Substitutions in a nanobody designed against a C-type lysozyme inhibitor domain

The target was a C-type lysozyme inhibitor domain-containing protein from Alteromonadales.

Target sequence: MKVYLALIAILLSLTACSDLKTSTAYQCDDESVKLNIINNSEAELIFNNKVHVLNHEKSASGNKYISEEVLFWGKGKEAMLIIAGKKRQCTKV

Starting nanobody, numbered sequentially rather than by an antibody scheme: QLQLVESGGGLVQAGGSMRLSCAASRNIGYRTVGWHRQAPGKQRELVAKIFIDYTKYADSVKGRFTISRDNTKNTVYLQMNSLKVEDTAVYYCAARSESSKFAYWGQGTQVTVSS

A model of the two together, with the target as the first chain:
């Protein structure tokens, strides 16, 4: 019992230490959205159970992530999401 | 219904410049718009696309062509510089539907580059 619990704790701590991603949940109008920052240049937007890879772009204000079809632009607790031709206002959960 | 009308095509000498216009019948909104071309005997290819301020170009036109939009005129442009004979084609403007396919197409404008 003790050894088994210690091995599980060690295994869990090892997996936790290897994850450097930042994951933030937003409410965008009536939709739940998640932004996972992968590194300094890439993020993943999770919307309607689909993953959209976005590139970080320099901006004068906030954090801008864009692809050929998706814009996610966050500042503070607020963000703007444009996807499938529709603009949504987002707030951190 | 979104309708697209191309204009600005014609005959131009190699090394010259030409600007194509794509006028939309209503607000394009946040749709991706692309310029495509079809040369004789070839398949239609994407030349350039624009989404908000994101742009992407085919390698064959990079540095010579510029896509832009004027939201006040509901119009997308293709500025073509340093034209080559191989740029001769029918040029089509297209906008993406909500299904992410280019679904709204203009009827095309002919561009002919002579040597």
């Amino acid at each position: 019992m003790k050894v088994y619990l210690a091995l599980i704790a060690i295994l869990l701590s090892l997996t936790a230490c290897s994850d450097l991603k930042t994951s933030t949940a937003y409410q965008c109008d009536d939709e739940s959205v998640k932004l996972n920052i992968i590194n300094n240049s890439e993020a993943e937007l999770i919307f309607n159970n689909k993953v959209h890879v976005l590139n970080h772009e320099k901006s004068a204000s906030g954090n801008k992530y864009i692809s050929e079809e998706v814009l996610f632009w966050g500042k503070g607790k607020e963000a703007m999401l444009i996807i499938a031709g529709k603009k949504r206002q987002c707030t951190k959960v | 219904q979104l309708q697209l009308v191309e204009s600005g095509g014609g005959l131009v000498q190699a090394g010259g410049s030409m600007r194509l216009s794509c006028a939309a019948s209503r607000n394009i909104g946040y749709r991706t718009v692309g310029w495509h071309r079809q040369a004789p005997g070839k398949q239609r290819e994407l030349v350039a696309k624009i989404f908000i301020d994101y742009t992407k170009y085919a390698d064959s036109v990079k540095g010579r062509f510029t896509i832009s939009r004027d939201n006040t005129k509901n119009t997308v442009y293709l500025q073509m510089n340093s034209l080559k004979v191989e740029d001769t084609a029918v040029y089509y403007c297209a906008a993406r539907s909500e299904s992410s396919k280019f679904a709204y197409w203009g009827q095309g404008t002919q561009v002919t580059v002579s040597s």

All structures and changes in binding described here were predicted, and none was measured.

Trial 1. F51->Y and Y54->I changed the binder's CDR2, where F51 lay against target I66, E68, E69, V70, L71 and I82, and Y54 against target I66, S67 and E68. In silico, the pair lowered affinity sharply, and the starting sequence remained the working design. The variant could not be placed reliably. A hydroxyl at position 51 may have been costly to bury, although neither substitution was isolated.

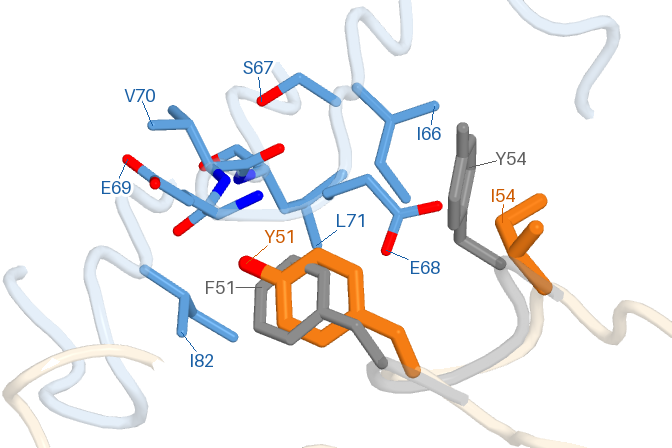
F51->Y and Y54->I, with old side chains in gray, new ones in orange and target residues, including I66, E68 and I82, in blue. Dashes in these pictures mark polar contacts in a single prediction; a bond that most other predictions lack is treated as absent in the text.

Trial 2. F51->R was paired with E98->I in CDR3, where the glutamate only grazed target A84. Scoring suggested much poorer binding, and both were discarded. No dependable binding mode emerged, plausibly because a charge was ill suited to the nonpolar side chains of target L71 and I82.

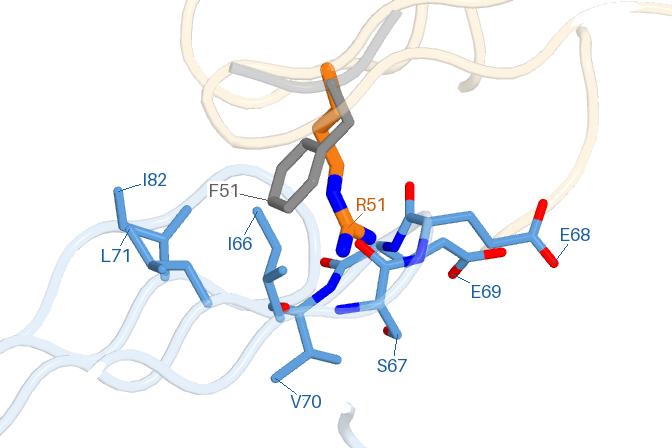
F51->R, overlaid on the earlier design's pose, with target I66, L71 and I82.

Trial 3. R96->P and K101->G removed two positive charges from CDR3. Binder R96 had formed salt bridges with target E68 and E69, whereas K101 had no persistent partner. In this variant, the modelled interaction was roughly preserved, and the working design was left unchanged. Neither new residue engaged the target, and binder S100 lost its hydrogen bond to target E69. These polar contacts may therefore have contributed little net stability.

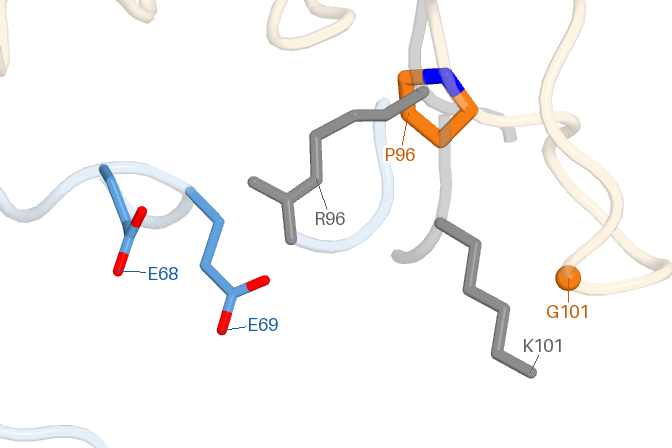
R96->P and K101->G with target E68 and E69.

Trial 4. E98->W put a large aromatic group in place of the binder glutamate that brushed target A84. Predicted affinity was compromised, and E98 was kept. The tryptophan rested against target K86, but binder R96 lost its salt bridge to target E68, and binder S100 its hydrogen bond to target E69. Since similar losses were tolerated in trial 3, the cost may have come from accommodating the bulky ring.

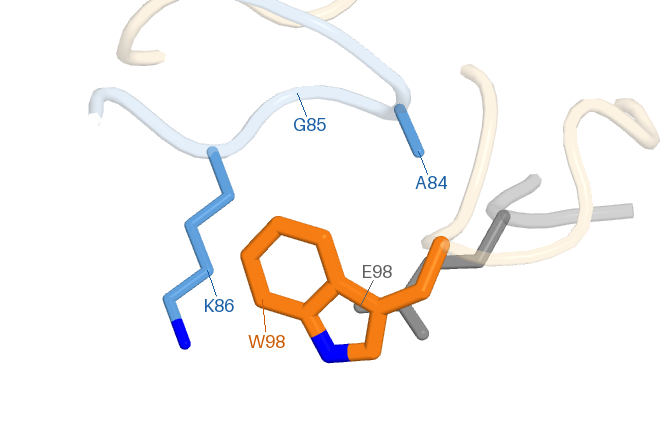
E98->W with target A84, G85 and K86.

Trial 5. R31->Q and T32->P altered CDR1, where R31 had no lasting contact and T32 was hydrogen-bonded to the backbone of target E68. The variant was predicted to bind more tightly than the working design and replaced it. Binder Q31 lightly touched target G85, while P32 sat against target E69. Proline may have stiffened the loop in a useful shape, but its effect could not be separated from that of Q31.

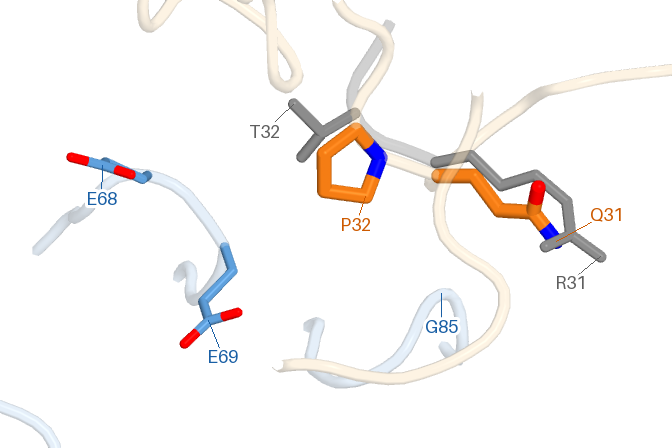
T32->P and R31->Q with target E68, E69 and G85.

Trial 6. I52->M, K56->Y and R96->K were introduced together. Binder I52 contacted target I82, while K56 skimmed target E68, and R96 now only skimmed target E68 and E69. In silico, the set lowered affinity and was dropped. M52 reached target L71 and I82, K96 formed a salt bridge with target E69, and Y56 found no stable partner. Binder F51 lost contact with target I66, so the longer methionine may have disturbed its neighbour.

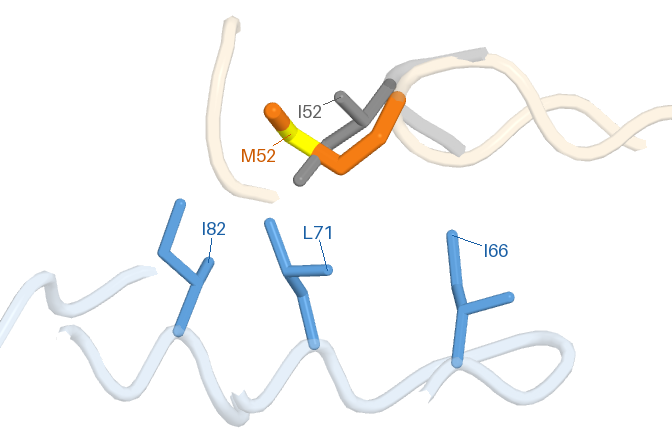
I52->M with target I66, L71 and I82.

Trial 7. F51->H alone replaced the binder ring that lay among target I66, L71, I82 and the E68 to V70 loop. Scoring suggested far poorer binding, and F51 stayed. The complex could not be modelled with confidence. Histidine is aromatic but smaller and more polar, which implied that this site needed a hydrophobic surface as well as a flat ring.

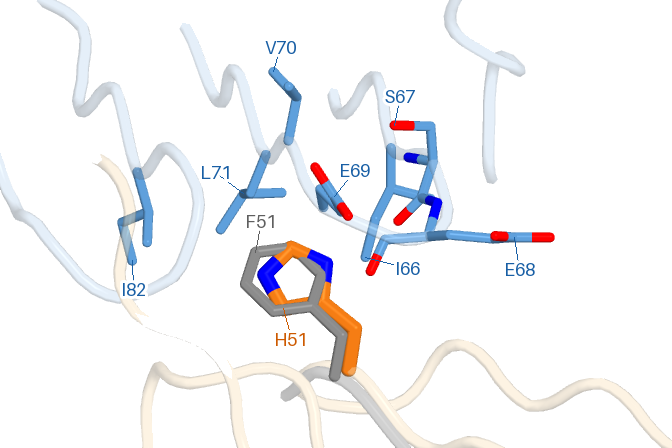
F51->H with target I66, V70, L71 and I82.

Trial 8. F51->L, Y54->N and S99->R changed the two binder rings adjoining target I66 and E68, along with a serine that had no regular contact. The computed interaction was greatly weakened, and none was retained. The variant's placement was uncertain. Losing both rings probably reduced packing, although the individual effects were unresolved.

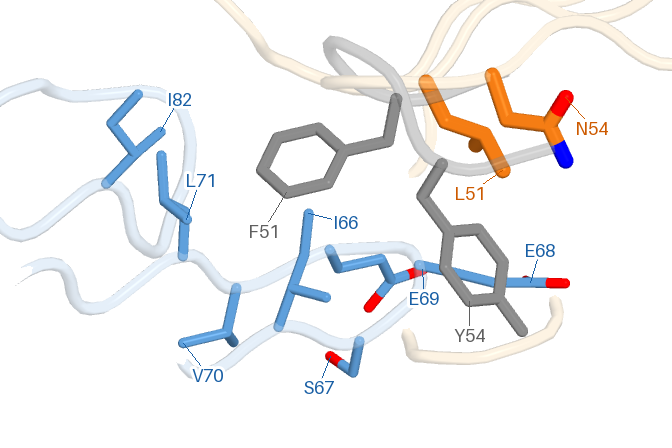
F51->L and Y54->N with target I66, E68, L71 and I82.

Trial 9. P32->L and D53->N replaced the binder proline against target E69 and the aspartate salt-bridged to target K64. Predicted affinity was compromised, so the working design stood. L32 made only glancing contact with target E68, and N53 hydrogen-bonded to target E57 and K64. Neutral hydrogen bonds may have been a poor exchange for the ion pair, or the loop may have missed its proline.

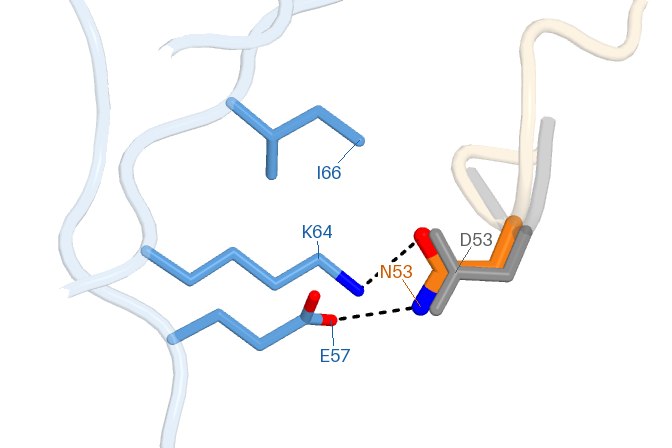
D53->N with target E57, K64 and I66.

Trial 10. F51->N, D53->E and Y54->H changed both CDR2 rings beside target I66 and E68, together with the partner of target K64. The variant was expected to bind far more weakly than the working design and was set aside. It gave no trustworthy structure. A small polar residue at position 51 could have sufficed to explain this, so little was learned about the other two.

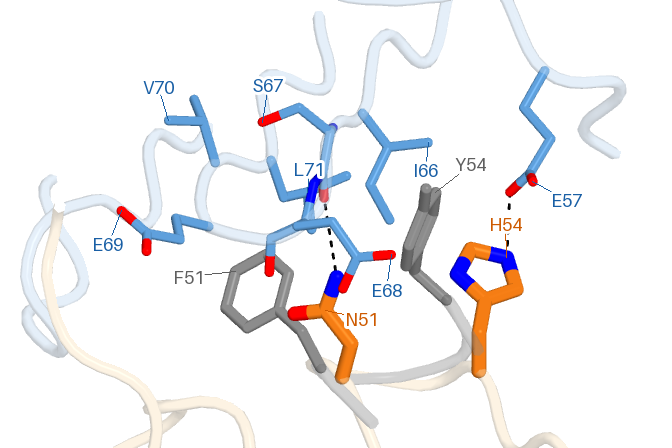
F51->N and Y54->H with target E57, I66, E68 and L71.

Trial 11. G29->A, Y54->V and E98->P spanned all three binder CDRs. G29 and E98 had no sustained contact in the working design, while Y54 lay along target I66, S67 and E68. In silico, the combination raised affinity, and all three were carried forward. V54 still met target I66 and E68, P98 grazed target A84, and A29 remained unengaged. Binder I52 gained contact with target I66. Closer CDR2 packing or less flexible loops could have helped, but no single substitution could be credited.

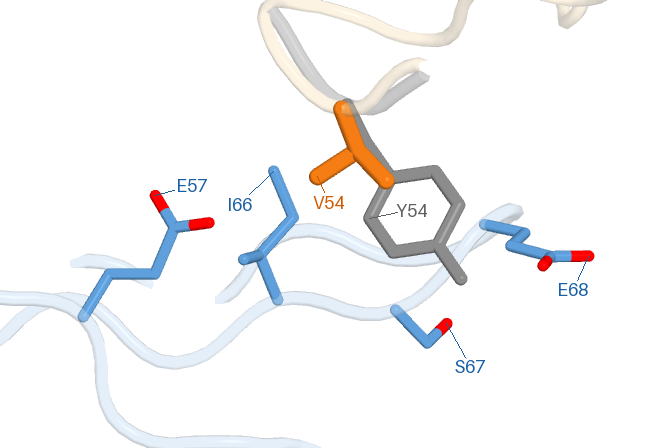
Y54->V with target E57, I66, S67 and E68.

Trial 12. D53->I removed the binder carboxylate that paired with target K64 while lying near the like charge of target E57. Scoring suggested much poorer binding, and D53 was retained. The isoleucine scarcely reached target E57 and I66, and binder F51 and I52 both lost contact with target L71. The salt bridge apparently outweighed the nearby repulsion and may have held CDR2 in position.

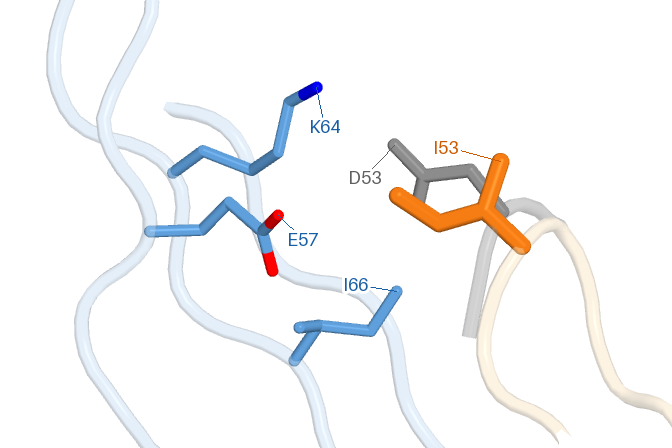
D53->I with target E57, K64 and I66.

Trial 13. Q31->L, F51->Y and R96->Y were combined. Binder Q31 had brushed target G85, F51 had occupied the patch around target L71 and I82, and R96 had formed a salt bridge with target E69. The modelled interaction was severely weakened, and the set was rejected. New contacts could not be assigned reliably. Tyrosine at position 51, shared with trial 1, was the likeliest cause.

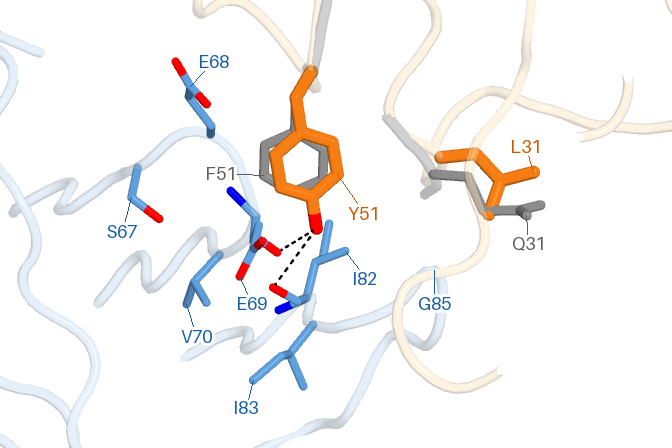
F51->Y and Q31->L with target E68, E69, I82 and G85.

Trial 14. Y30->F and P98->R replaced the binder tyrosine lying against target I82, G85 and K87 and the proline just touching target A84. Predicted affinity was reduced, and neither was adopted. Both new residues kept the same partners, so the contacts did not explain the loss.

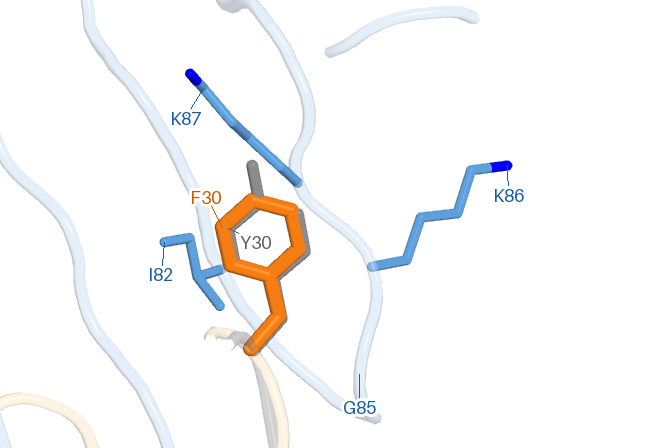
Y30->F with target I82, G85, K86 and K87.

Trial 15. R96->H alone replaced the binder arginine salt-bridged to target E69. The variant was predicted to bind more tightly and became the working design. H96 rested against target E69 without the salt bridge. A compact ring may have fitted there at less cost in flexibility and desolvation than a long, charged side chain.

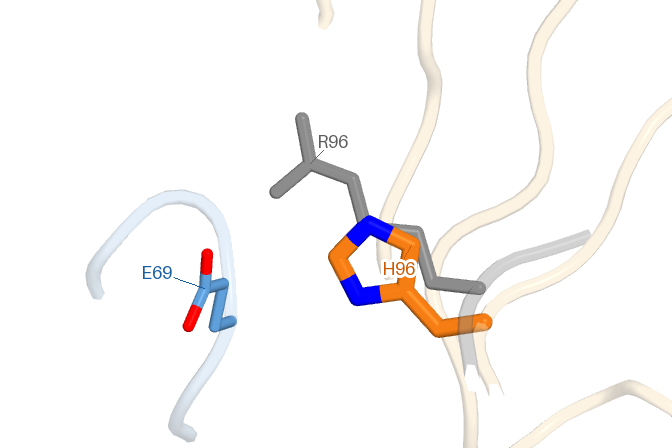
R96->H with target E69.

Trial 16. Y30->N was paired with F51->Y. Both binder rings touched target I82, and Y30 also contacted target G85 and K87, with a backbone-to-backbone hydrogen bond to G85. In silico, affinity fell steeply, and the pair was discarded. No credible arrangement of the complex was found. Loss of the CDR1 ring may have compounded the effect of a hydroxyl at position 51.

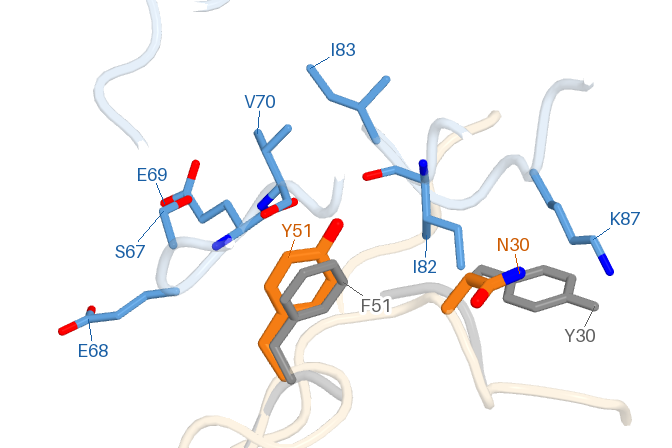
F51->Y and Y30->N, overlaid on the earlier design's pose, with target E68, I82 and K87.

Trial 17. F51->W alone enlarged the binder ring seated against target E68, E69, V70, L71 and I82. Scoring suggested far poorer binding, and phenylalanine was kept. The variant had no well-defined position on the target. Taken with trial 7, this suggested a site sensitive to size and shape as well as polarity.

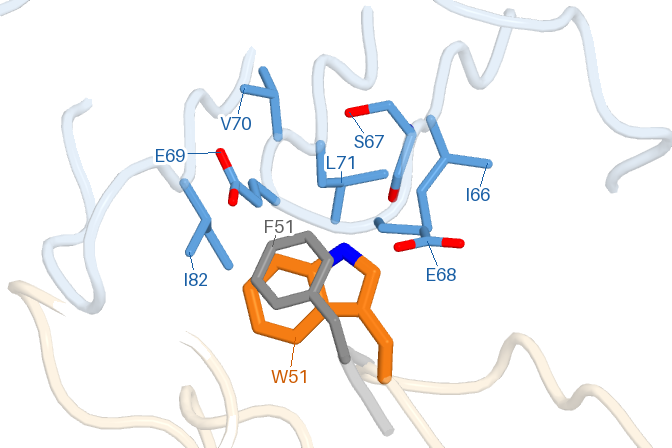
F51->W with target I66, V70, L71 and I82.

Trial 18. Y30->R, F51->L and V54->A replaced the two binder rings adjoining target I82 and the valine against target I66 and E68. The computed interaction was greatly weakened, and the working design was unchanged. The geometry was too uncertain to interpret. All three substitutions removed nonpolar surface, a plausible cause of the loss.

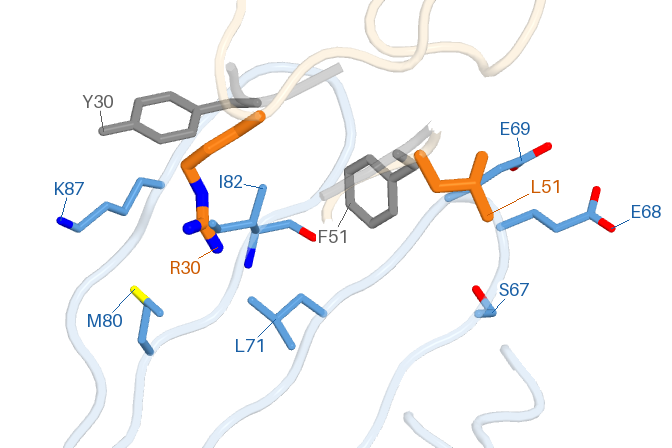
F51->L and Y30->R, overlaid on the earlier design's pose, with target L71, M80, I82 and K87.

Trial 19. Y30->H and F51->Y kept aromatic rings at both binder positions beside target I82. The variant was expected to bind much more weakly than the working design and was not adopted. Its binding mode remained unresolved. As with the other variants carrying Y51, aromatic character alone appeared insufficient.

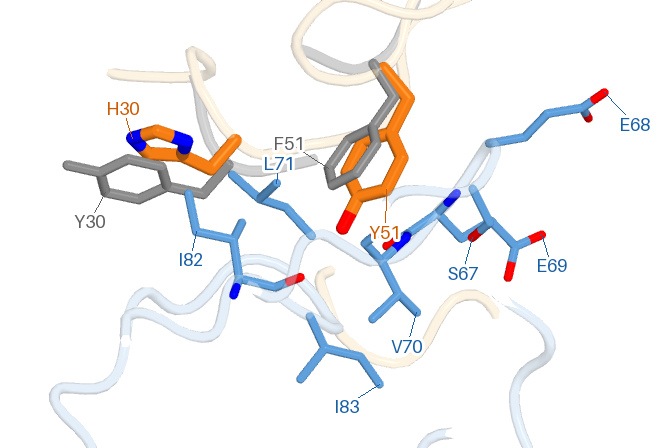
F51->Y and Y30->H, overlaid on the earlier design's pose, with target E68, L71 and I82.

The best design overall was that of trial 15, which carried G29->A, R31->Q, T32->P, Y54->V, R96->H and E98->P. It was predicted to bind far better than the starting nanobody, and its interface was modelled with confidence.

Final sequence: QLQLVESGGGLVQAGGSMRLSCAASRNIAYQPVGWHRQAPGKQRELVAKIFIDVTKYADSVKGRFTISRDNTKNTVYLQMNSLKVEDTAVYYCAAHSPSSKFAYWGQGTQVTVSS

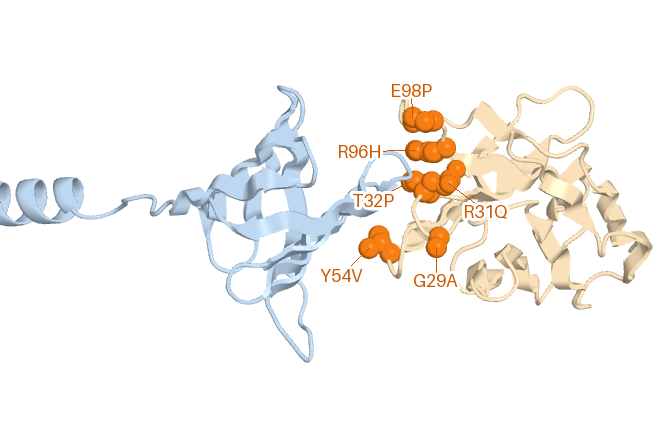
The whole final complex, with the target in pale blue, the binder in pale orange and side chains that differ from the start as orange spheres.

The predictions favored a binder whose CDR2 covered the hydrophobic patch of target I66, L71 and I82 and the adjoining acidic loop. Phenylalanine at binder position 51 was central, supported by the branched nonpolar side chains of I52 and V54. Two salt bridges accompanied this packing: binder D53 with target K64, and binder K49, which was never varied, with target E68. In CDR1, Y30 covered target I82, G85 and K87. Against target E69, the favored design placed the compact rings of binder P32 and H96, although only the histidine's benefit was isolated.

Above all, the predictions argued against replacing binder F51. Histidine and tryptophan were each strongly disfavored alone, as was every combination containing tyrosine, leucine, asparagine or arginine there. They also disfavored removing the charge of D53, placing tryptophan at position 98 and, on the evidence of combined substitutions only, changing Y30. A salt bridge was not always worth keeping: the one to target K64 appeared important, whereas those made by binder R96 appeared dispensable.